Side-chain substitutions in a minibinder for a STAS/SEC14 domain-containing protein

This site on a STAS/SEC14 domain-containing protein from Myxococcia mixes aliphatic and aromatic side chains with charged ones, notably arginines. A binder must shield the nonpolar surface from water without stranding polar groups away from a partner. All structures and effects on binding described here are predictions rather than measurements, and they may be mistaken.

Target sequence: MGQVLFDEKGKPLMRMTYQGSCDDAEWERHIDQMSEWARRGDRYAVVIDAREVGRVPATQRRGIMDWIKSDREHLRANCAGGALIFTTALQQGLWTAISWVTPSPIPVKVFRDVPAAEAWLRGQLETKMAS

Starting binder, 89 residues: SSSSSSLSPSERRAAFRRLKPVIVRLGRRLAEKSGDPEDLEAARAFEEEDDDDDDGFGFLFAFFLLFFQRMFKRFSDDTIASILSEVAR

This is the structural model for those sequences.
């Protein structure tokens, strides 16, 4: 049974956990949640943990790509950072190398564990985001 | 050796267009090695989406984060690096 867990308990520092595979209705709600936060106008930050992600069908992947394109400026204005959880040095190195040519609308950094990711994001939230 | 930090937006887009096929081929080869038909179908679907209008970060997020996580768990860094060297030629 798959799902995206969007945990808001630590707001404005939230956690997205991708676990298994979602049906289209669950996936659409996930995109709506991300869009709502990006457009709310409040500063926030997110830990992104996809270590247990299942298969994500092409239409769902396209939906995420379209959403990021659509909300790029809202993300740039409101999201103080995204912290990605990767388990190996090669994953981190490959992401870093590719990111040189794929500019992100928000600050992104990779970590091996959630505590380190959260510490970095709290610092990002304390930094003023110019508007 | 310092030129990457000075790339224009058009130079970055061109570099991404050259890099994307290599990343997609890596994903295809890892999916082939895994033997999981669903991984193969996912990799093939992304090969068919060669749309230059895609946001590079959107691609990185959707493909690398959402697809490659399973591959990185299944294969050693040495195996992945070896295949990357093959497909980058």
């Amino acid at each position: 049974m798959g799902q995206v867990l969007f945990d808001e308990k630590g707001k404005p520092l939230m956690r997205m956990t991708y676990q298994g595979s979602c049906d289209d209705a669950e996936w659409e709600r996930h995109i709506d949640q991300m869009s709502e936060w990006a457009r709310r106008g409040d500063r926030y930050a997110v830990v992104i943990d996809a270590r247990e992600v299942g298969r994500v069908p092409a239409t769902q992947r396209r939906g995420i790509m379209d959403w990021i394109k659509s909300d790029r400026e809202h993300l740039r204005a409101n999201c103080a950072g995204g912290a990605l959880i990767f388990t190996t040095a090669l994953q981190q190195g490959l992401w870093t190398a590719i990111s040189w040519v794929t500019p992100s609308p928000i600050p992104v950094k990779v970590f091996r564990d959630v505590p380190a990711a959260e510490a970095w994001l709290r610092g990002q939230l304390e930094t003023k985001m110019a508007s | 050796s310092s030129s990457s930090s000075s790339l224009s937006p058009s130079e970055r887009r061109a570099a991404f267009r050259r890099l994307k096929p290599v990343i997609v081929r890596l994903g295809r080869r890892l999916a082939e090695k895994s033997g999981d038909p669903e991984d193969l179908e996912a990799a093939r679907a992304f090969e068919e989406e060669d749309d230059d209008d895609d946001d590079g970060f959107g691609f990185l997020f959707a493909f690398f984060l959402l697809f490659f996580q399973r591959m990185f768990k299944r294969f050693s860094d040495d195996t992945i690096a070896s295949i990357l060297s093959e497909v980058a030629r």

Each step substitutes binder residues in the incumbent, the best design so far, and is judged against it.

1. Together, S4A, F57W and I80P are computed to be neutral, so the starting design remains the incumbent. In binder helix 3, Trp57 keeps the phenylalanine's contacts with target Ile68, Trp95, Ser104 and Pro105, trading Val108 for Thr102 and Pro103. This pocket appears to accept a larger ring. Binder Pro80 only grazes target Leu90, which the isoleucine covered, and position 4 stays off the interface.

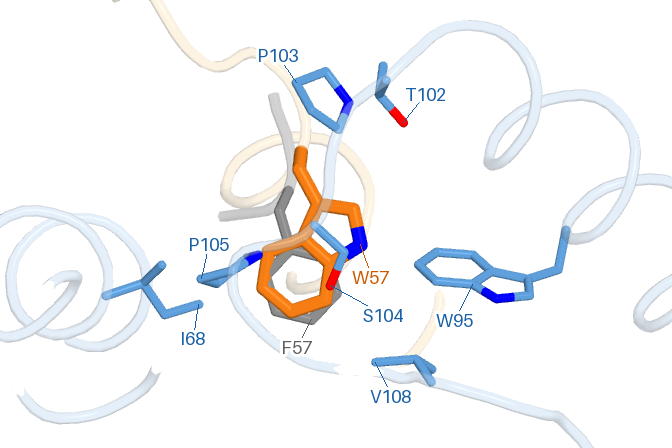
F57W among target Ile68, Trp95, Thr102 to Pro105 and Val108, with the old side chain gray, the new one orange and target residues blue. Dashes in these pictures mark polar contacts in a single prediction; the text follows the consensus of the predictions, so the two can differ.

2. The pair F57Q and F64Y is computed to be unfavorable and is not kept. Binder Gln57 retains none of the ring's partners, touching target Pro103 instead. Binder Tyr64 leaves target Phe86, Leu94 and Trp95 for Arg61 as the pose shifts. Both substitutions bring polar groups to nonpolar surroundings, and either could be responsible.

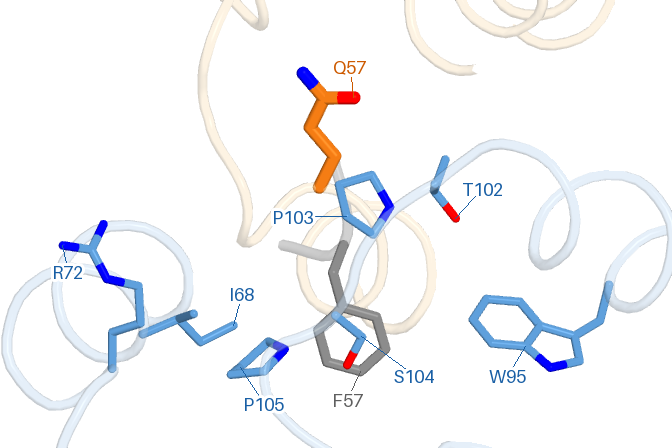
F57Q with target Ile68, Arg72, Trp95 and Thr102 to Pro105.

3. E38S, A42P and L65F are computed to make no net difference, and the incumbent stands. Binder Phe65 adds target Ile48, Leu84 and Trp95 to the leucine's partners, Ala50 and Phe86. However, binder Phe64 loses target Phe86, and Ser38 replaces a salt bridge to target Arg55 with a backbone hydrogen bond. Binder Pro42 preserves the backbone bond to target Arg61. Gains and losses may cancel.

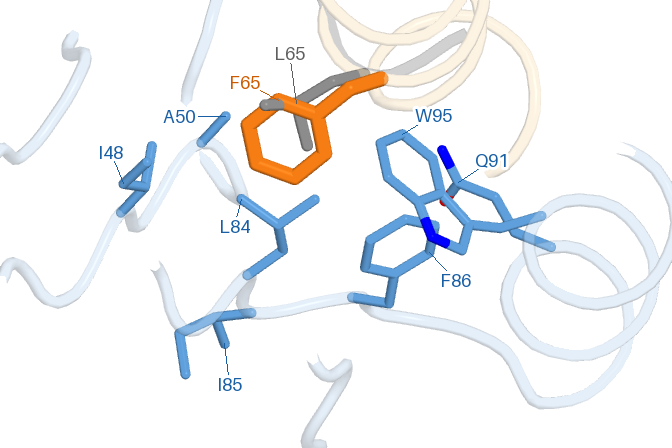
L65F with target Ile48, Ala50, Leu84 to Phe86, Gln91 and Trp95.

4. Combining A42M with Q69L is computed to be unfavorable, and both are dropped. Binder Gln69 hydrogen-bonds to the backbone of target Ile85 and to Gln91. Leucine still touches target Ala50 and Gln91 but can form neither bond. That loss plausibly outweighs the added contact between binder Met42 and target Arg61.

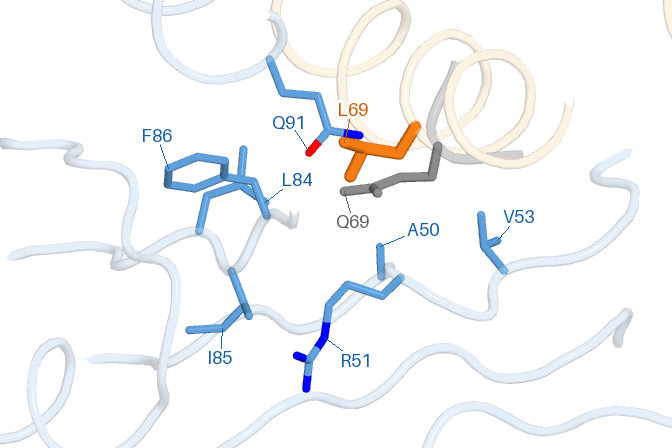
Q69L with target Ala50, Arg51, Val53, Leu84 to Phe86 and Gln91.

5. With S4A and I23V, the computed effect is neutral and the incumbent is unchanged. Val23, in binder helix 1, still rests against target Ile98 despite being a carbon shorter, so the smaller branched side chain seems sufficient. Binder Ala4 again has no lasting partner.

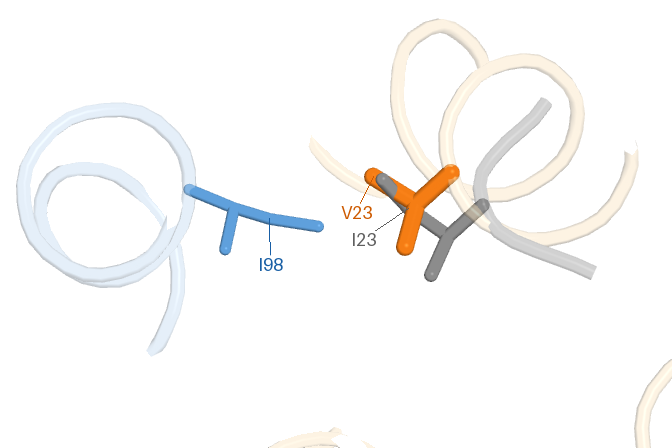
I23V beside target Ile98.

6. S4A with F16Y is computed to be favorable, and this variant becomes the incumbent. Tyr16, in binder helix 1, lies against target Thr102 as the phenylalanine did. Elsewhere, binder Arg12 gains target Pro103 and binder Phe59 gains target Met65, while some helix 3 contacts lapse. Tyrosine is the likelier contributor, since Ala4 makes no contact and has appeared in neutral variants. Its hydroxyl shows no hydrogen bond to the target, however, so the contacts leave the gain largely unexplained.

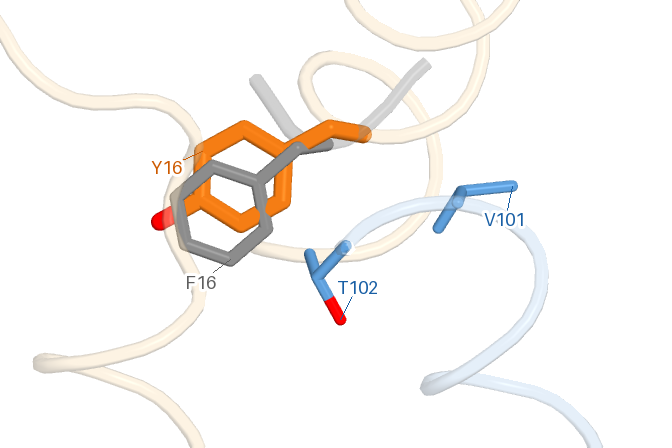
F16Y beside target Val101 and Thr102.

7. The substitutions G58K and F72Y are computed to be unfavorable and are discarded. Binder Lys58 presses against target Met65 and Ile68, which glycine scarcely reached, possibly placing a charge on nonpolar surface. Binder Tyr72 keeps target Gln91 but exchanges Leu90 and Leu94 for Phe86. The two effects cannot be separated.

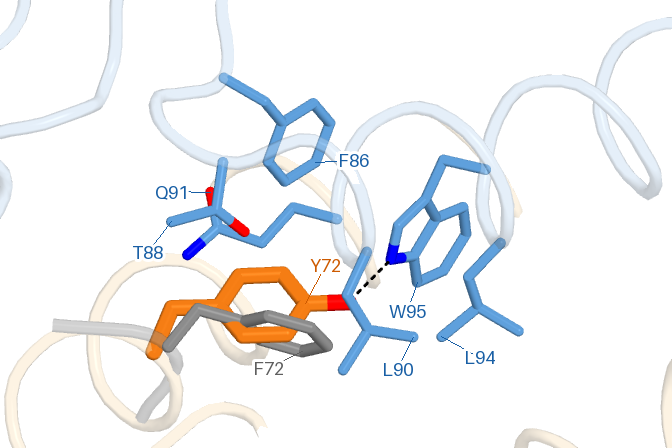
F72Y with target Phe86, Thr88, Leu90, Gln91, Leu94 and Trp95.

8. E38I, Q69R and R70W are computed to be strongly unfavorable, leaving the incumbent in place. Binder Ile38 still touches target Arg55 but cannot pair with its charge. Binder Arg69 loses the glutamine's contacts with target Ala50 and Phe86 and its bond to the Ile85 backbone. Binder Trp70 abandons the target loop from Val53 to Arg55. Neither bulky replacement finds a stable partner, suggesting that this end of helix 3 no longer seats properly.

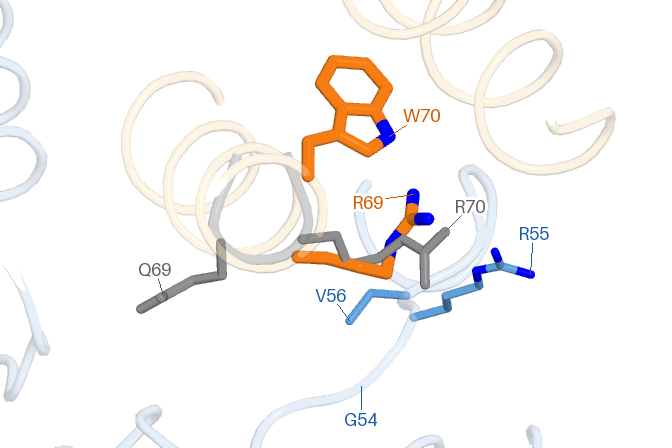
Q69R and R70W near target Gly54, Arg55 and Val56, with the old binder overlaid on the new pose.

9. L26Y together with F59D is also computed to be strongly unfavorable and is rejected. No reliable binding arrangement emerges, so new contacts cannot be assigned. In the incumbent, binder Leu26 only brushes target Leu94, and binder Phe59 lies against target Met65. Aspartate would put a charge beside that methionine, although either substitution might instead disturb the binder's own fold.

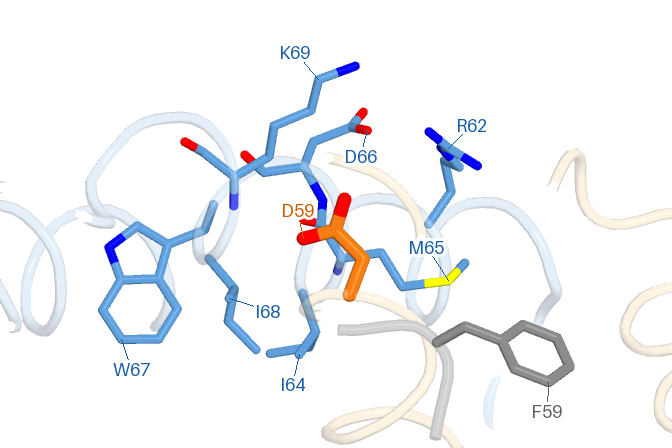
F59D, overlaid on the earlier design's pose, with target Arg62 and Ile64 to Lys69.

10. For L60F and F72G, the computed outcome is neutral, and neither is retained. Binder Phe60 meets target Ile98 and Thr102, just as leucine did. Binder Gly72 gives up target Leu90 and Leu94 and nearly loses Gln91, but binder Phe68 now contacts target Gln91 and Leu94. That neighboring ring may compensate for the missing one.

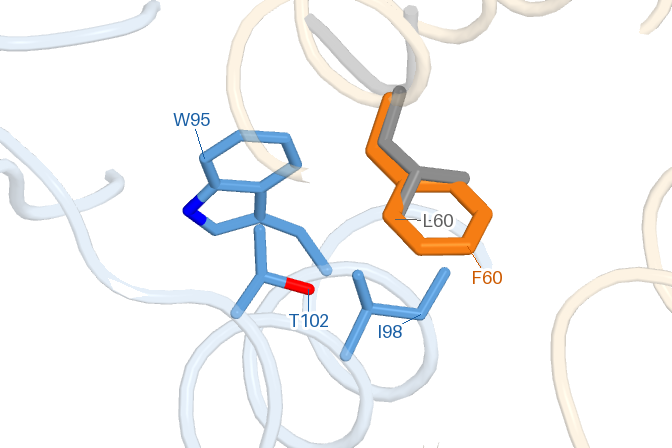
L60F with target Trp95, Ile98 and Thr102.

11. A15I and F72W are likewise computed to be neutral and are not adopted. Binder Ile15 touches target Val101, as alanine did. Binder Trp72 keeps target Leu90, Gln91 and Leu94 and adds a hydrogen bond to Thr88. With tryptophan and glycine both tolerated in their respective variants, position 72 seems to lack a strict size requirement.

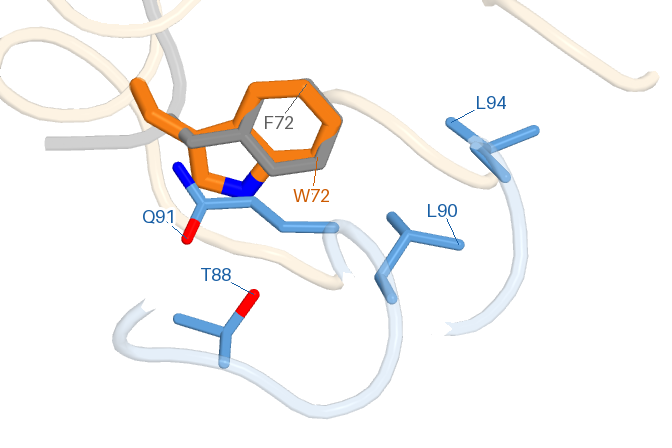
F72W with target Thr88, Leu90, Gln91 and Leu94.

12. Introducing Y16S and E49M is computed to be unfavorable, so the incumbent stays. Binder Ser16 loses target Thr102 and only skims Val101. In a binder loop, Met49 forfeits the glutamate's salt bridge to target Arg62 and its contact with Met65. Binder Glu38 also loses its bridge to target Arg55. Lost ring contact and lost charge pairing could both contribute.

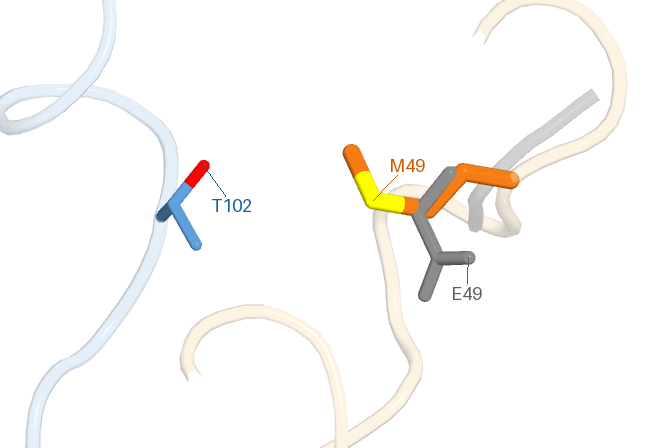
E49M, with the old binder overlaid on the new pose and target Thr102 drawn.

13. The combination of E49K and I80F is computed to be unfavorable and is set aside. Binder Lys49 detaches from target Arg62 and Met65, as expected of a positive charge facing an arginine. In binder helix 4, Phe80 keeps target Leu90 and adds Leu94, but nearby Asp77 loses its hydrogen bonds to the target. This step and the preceding one are both consistent with a preference for an acid at position 49.

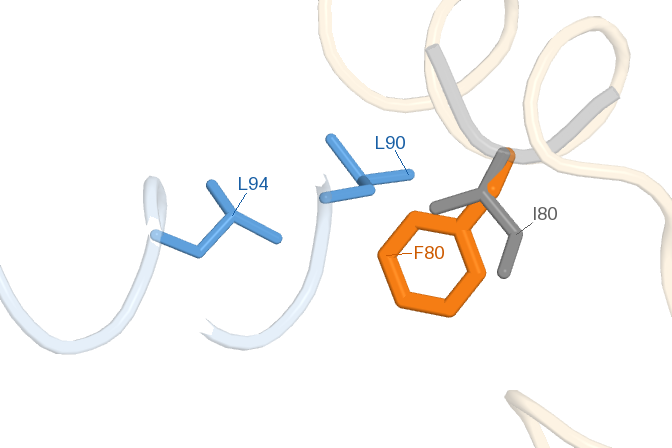
I80F beside target Leu90 and Leu94.

14. R12K, E41R and L66F are computed to be favorable, and all three enter the new incumbent. Binder Phe66 retains target Trp27 and Val56 and exchanges Arg61 for Tyr18 and Ile64, plausibly filling this aromatic and aliphatic pocket better than leucine. Binder Lys12 keeps target Val101 but loses Pro103. Binder position 41 has no persistent contact before or after, although Asp39 gains a salt bridge to target Arg55. Phe66 offers the most direct explanation, but it is not tested alone.

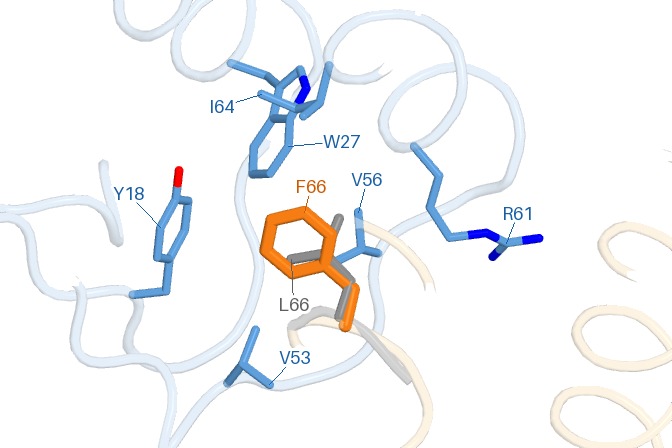
L66F with target Tyr18, Trp27, Val53, Val56, Arg61 and Ile64.

15. The set K12R, Y16F and Q69N is computed to be unfavorable and is not carried forward. Binder Arg12 recovers target Pro103, while Phe16 loses Ile98 and only grazes Val101 and Thr102. Binder Asn69 hydrogen-bonds to target Gln91 and the Ala50 backbone, but no longer reaches Phe86 or the Ile85 backbone. Glutamine's length may therefore matter as well as its amide, though the two reversions confound the comparison.

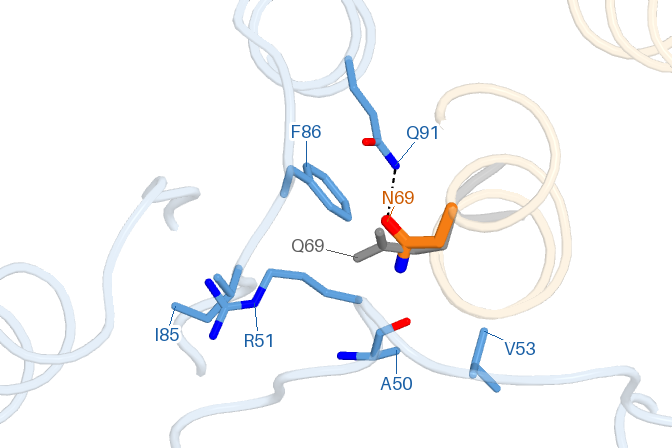
Q69N with target Ala50, Arg51, Val53, Ile85, Phe86 and Gln91.

16. A15V paired with F61N is computed to be unfavorable, and the incumbent holds. Binder Val15 maintains contact with target Val101. Binder Asn61 gives up the ring's contacts with target Ile48, Ile64 and Ile68, keeping only a faint touch on Leu84 and Trp95. A small amide suits this isoleucine cluster poorly and is the probable cause, since position 15 has already accepted isoleucine in a neutral variant.

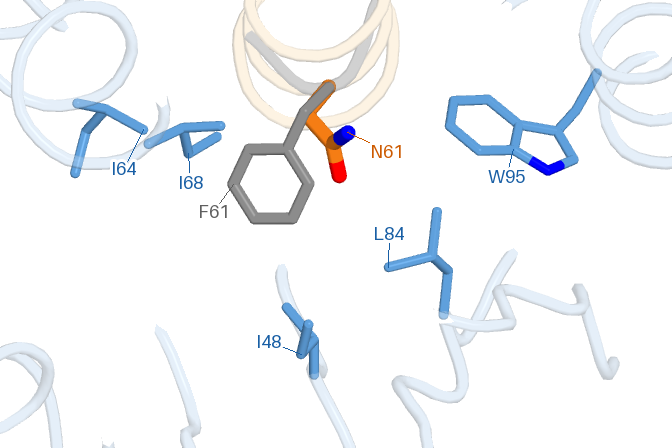
F61N with target Ile48, Ile64, Ile68, Leu84 and Trp95.

17. Jointly, F57Y, F72L and D77A are computed to be unfavorable and are not kept. Binder Tyr57 preserves the phenylalanine's partners and adds target Thr102, though its hydroxyl may be costly to bury. Binder Leu72 loses target Leu90, and Ala77 loses a marginal contact with Thr88 and Leu90. Binder Gln69 also trades its bond to the target Ile85 backbone for one to Ala50. The contacts single out no one cause.

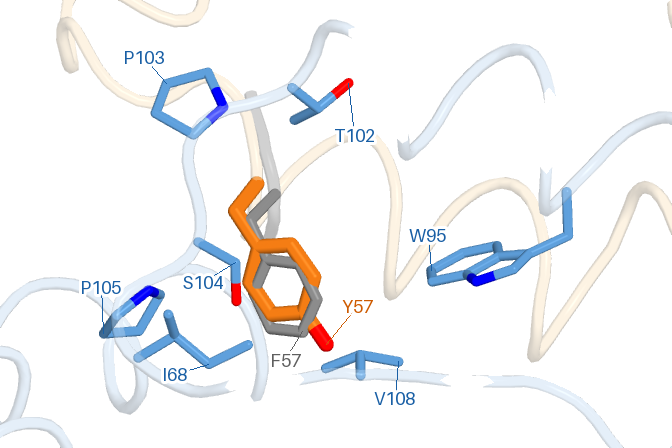
F57Y with target Ile68, Trp95, Thr102 to Pro105 and Val108.

The best design overall is that of step 14, carrying S4A, R12K, F16Y, E41R and L66F. It is computed to be far more favorable than the start, with a confidently modelled interface.

Final binder: SSSASSLSPSEKRAAYRRLKPVIVRLGRRLAEKSGDPEDLRAARAFEEEDDDDDDGFGFLFAFFLFFFQRMFKRFSDDTIASILSEVAR

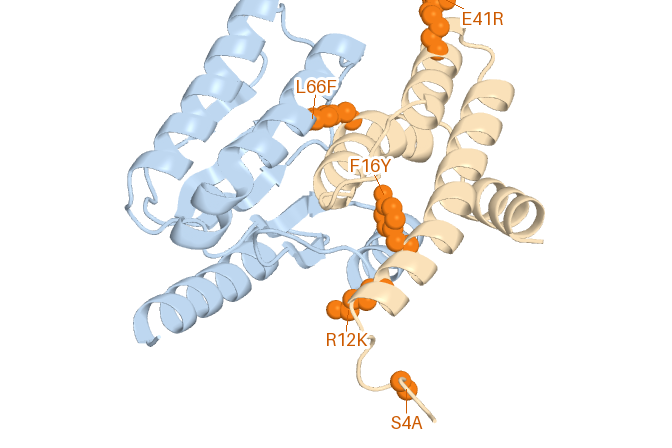
The final complex, with the target pale blue, the binder pale orange and side chains that differ from the start as orange spheres.

The predictions favor a nonpolar face on binder helix 3 as the core of the interface. Phe57, or tryptophan, occupies the pocket by target Ile68, Trp95 and Pro105. Binder Phe61 meets the target's isoleucine cluster, Phe64 covers Phe86, Leu94 and Trp95, and Phe66 lies against Tyr18 and Trp27. Binder positions 60 and 65 accept leucine or phenylalanine. Beside this core, the predictions favor binder Gln69, whose amide reaches the target Ile85 backbone, and Tyr16, against target Ile98 and Thr102. Acidic binder residues pair with the target's arginines: Glu49 with Arg62, Asp36 and Asp39 with Arg55, and Asp55 with Arg72. Binder positions 15, 23 and 72 appear more forgiving.

Because substitutions come in groups, the cautions are inferences. The predictions argue against polar or charged replacements for the rings at binder positions 57, 59, 61 and 64, against removing the acid at 49, and against replacing Gln69, especially with added bulk at both 69 and 70.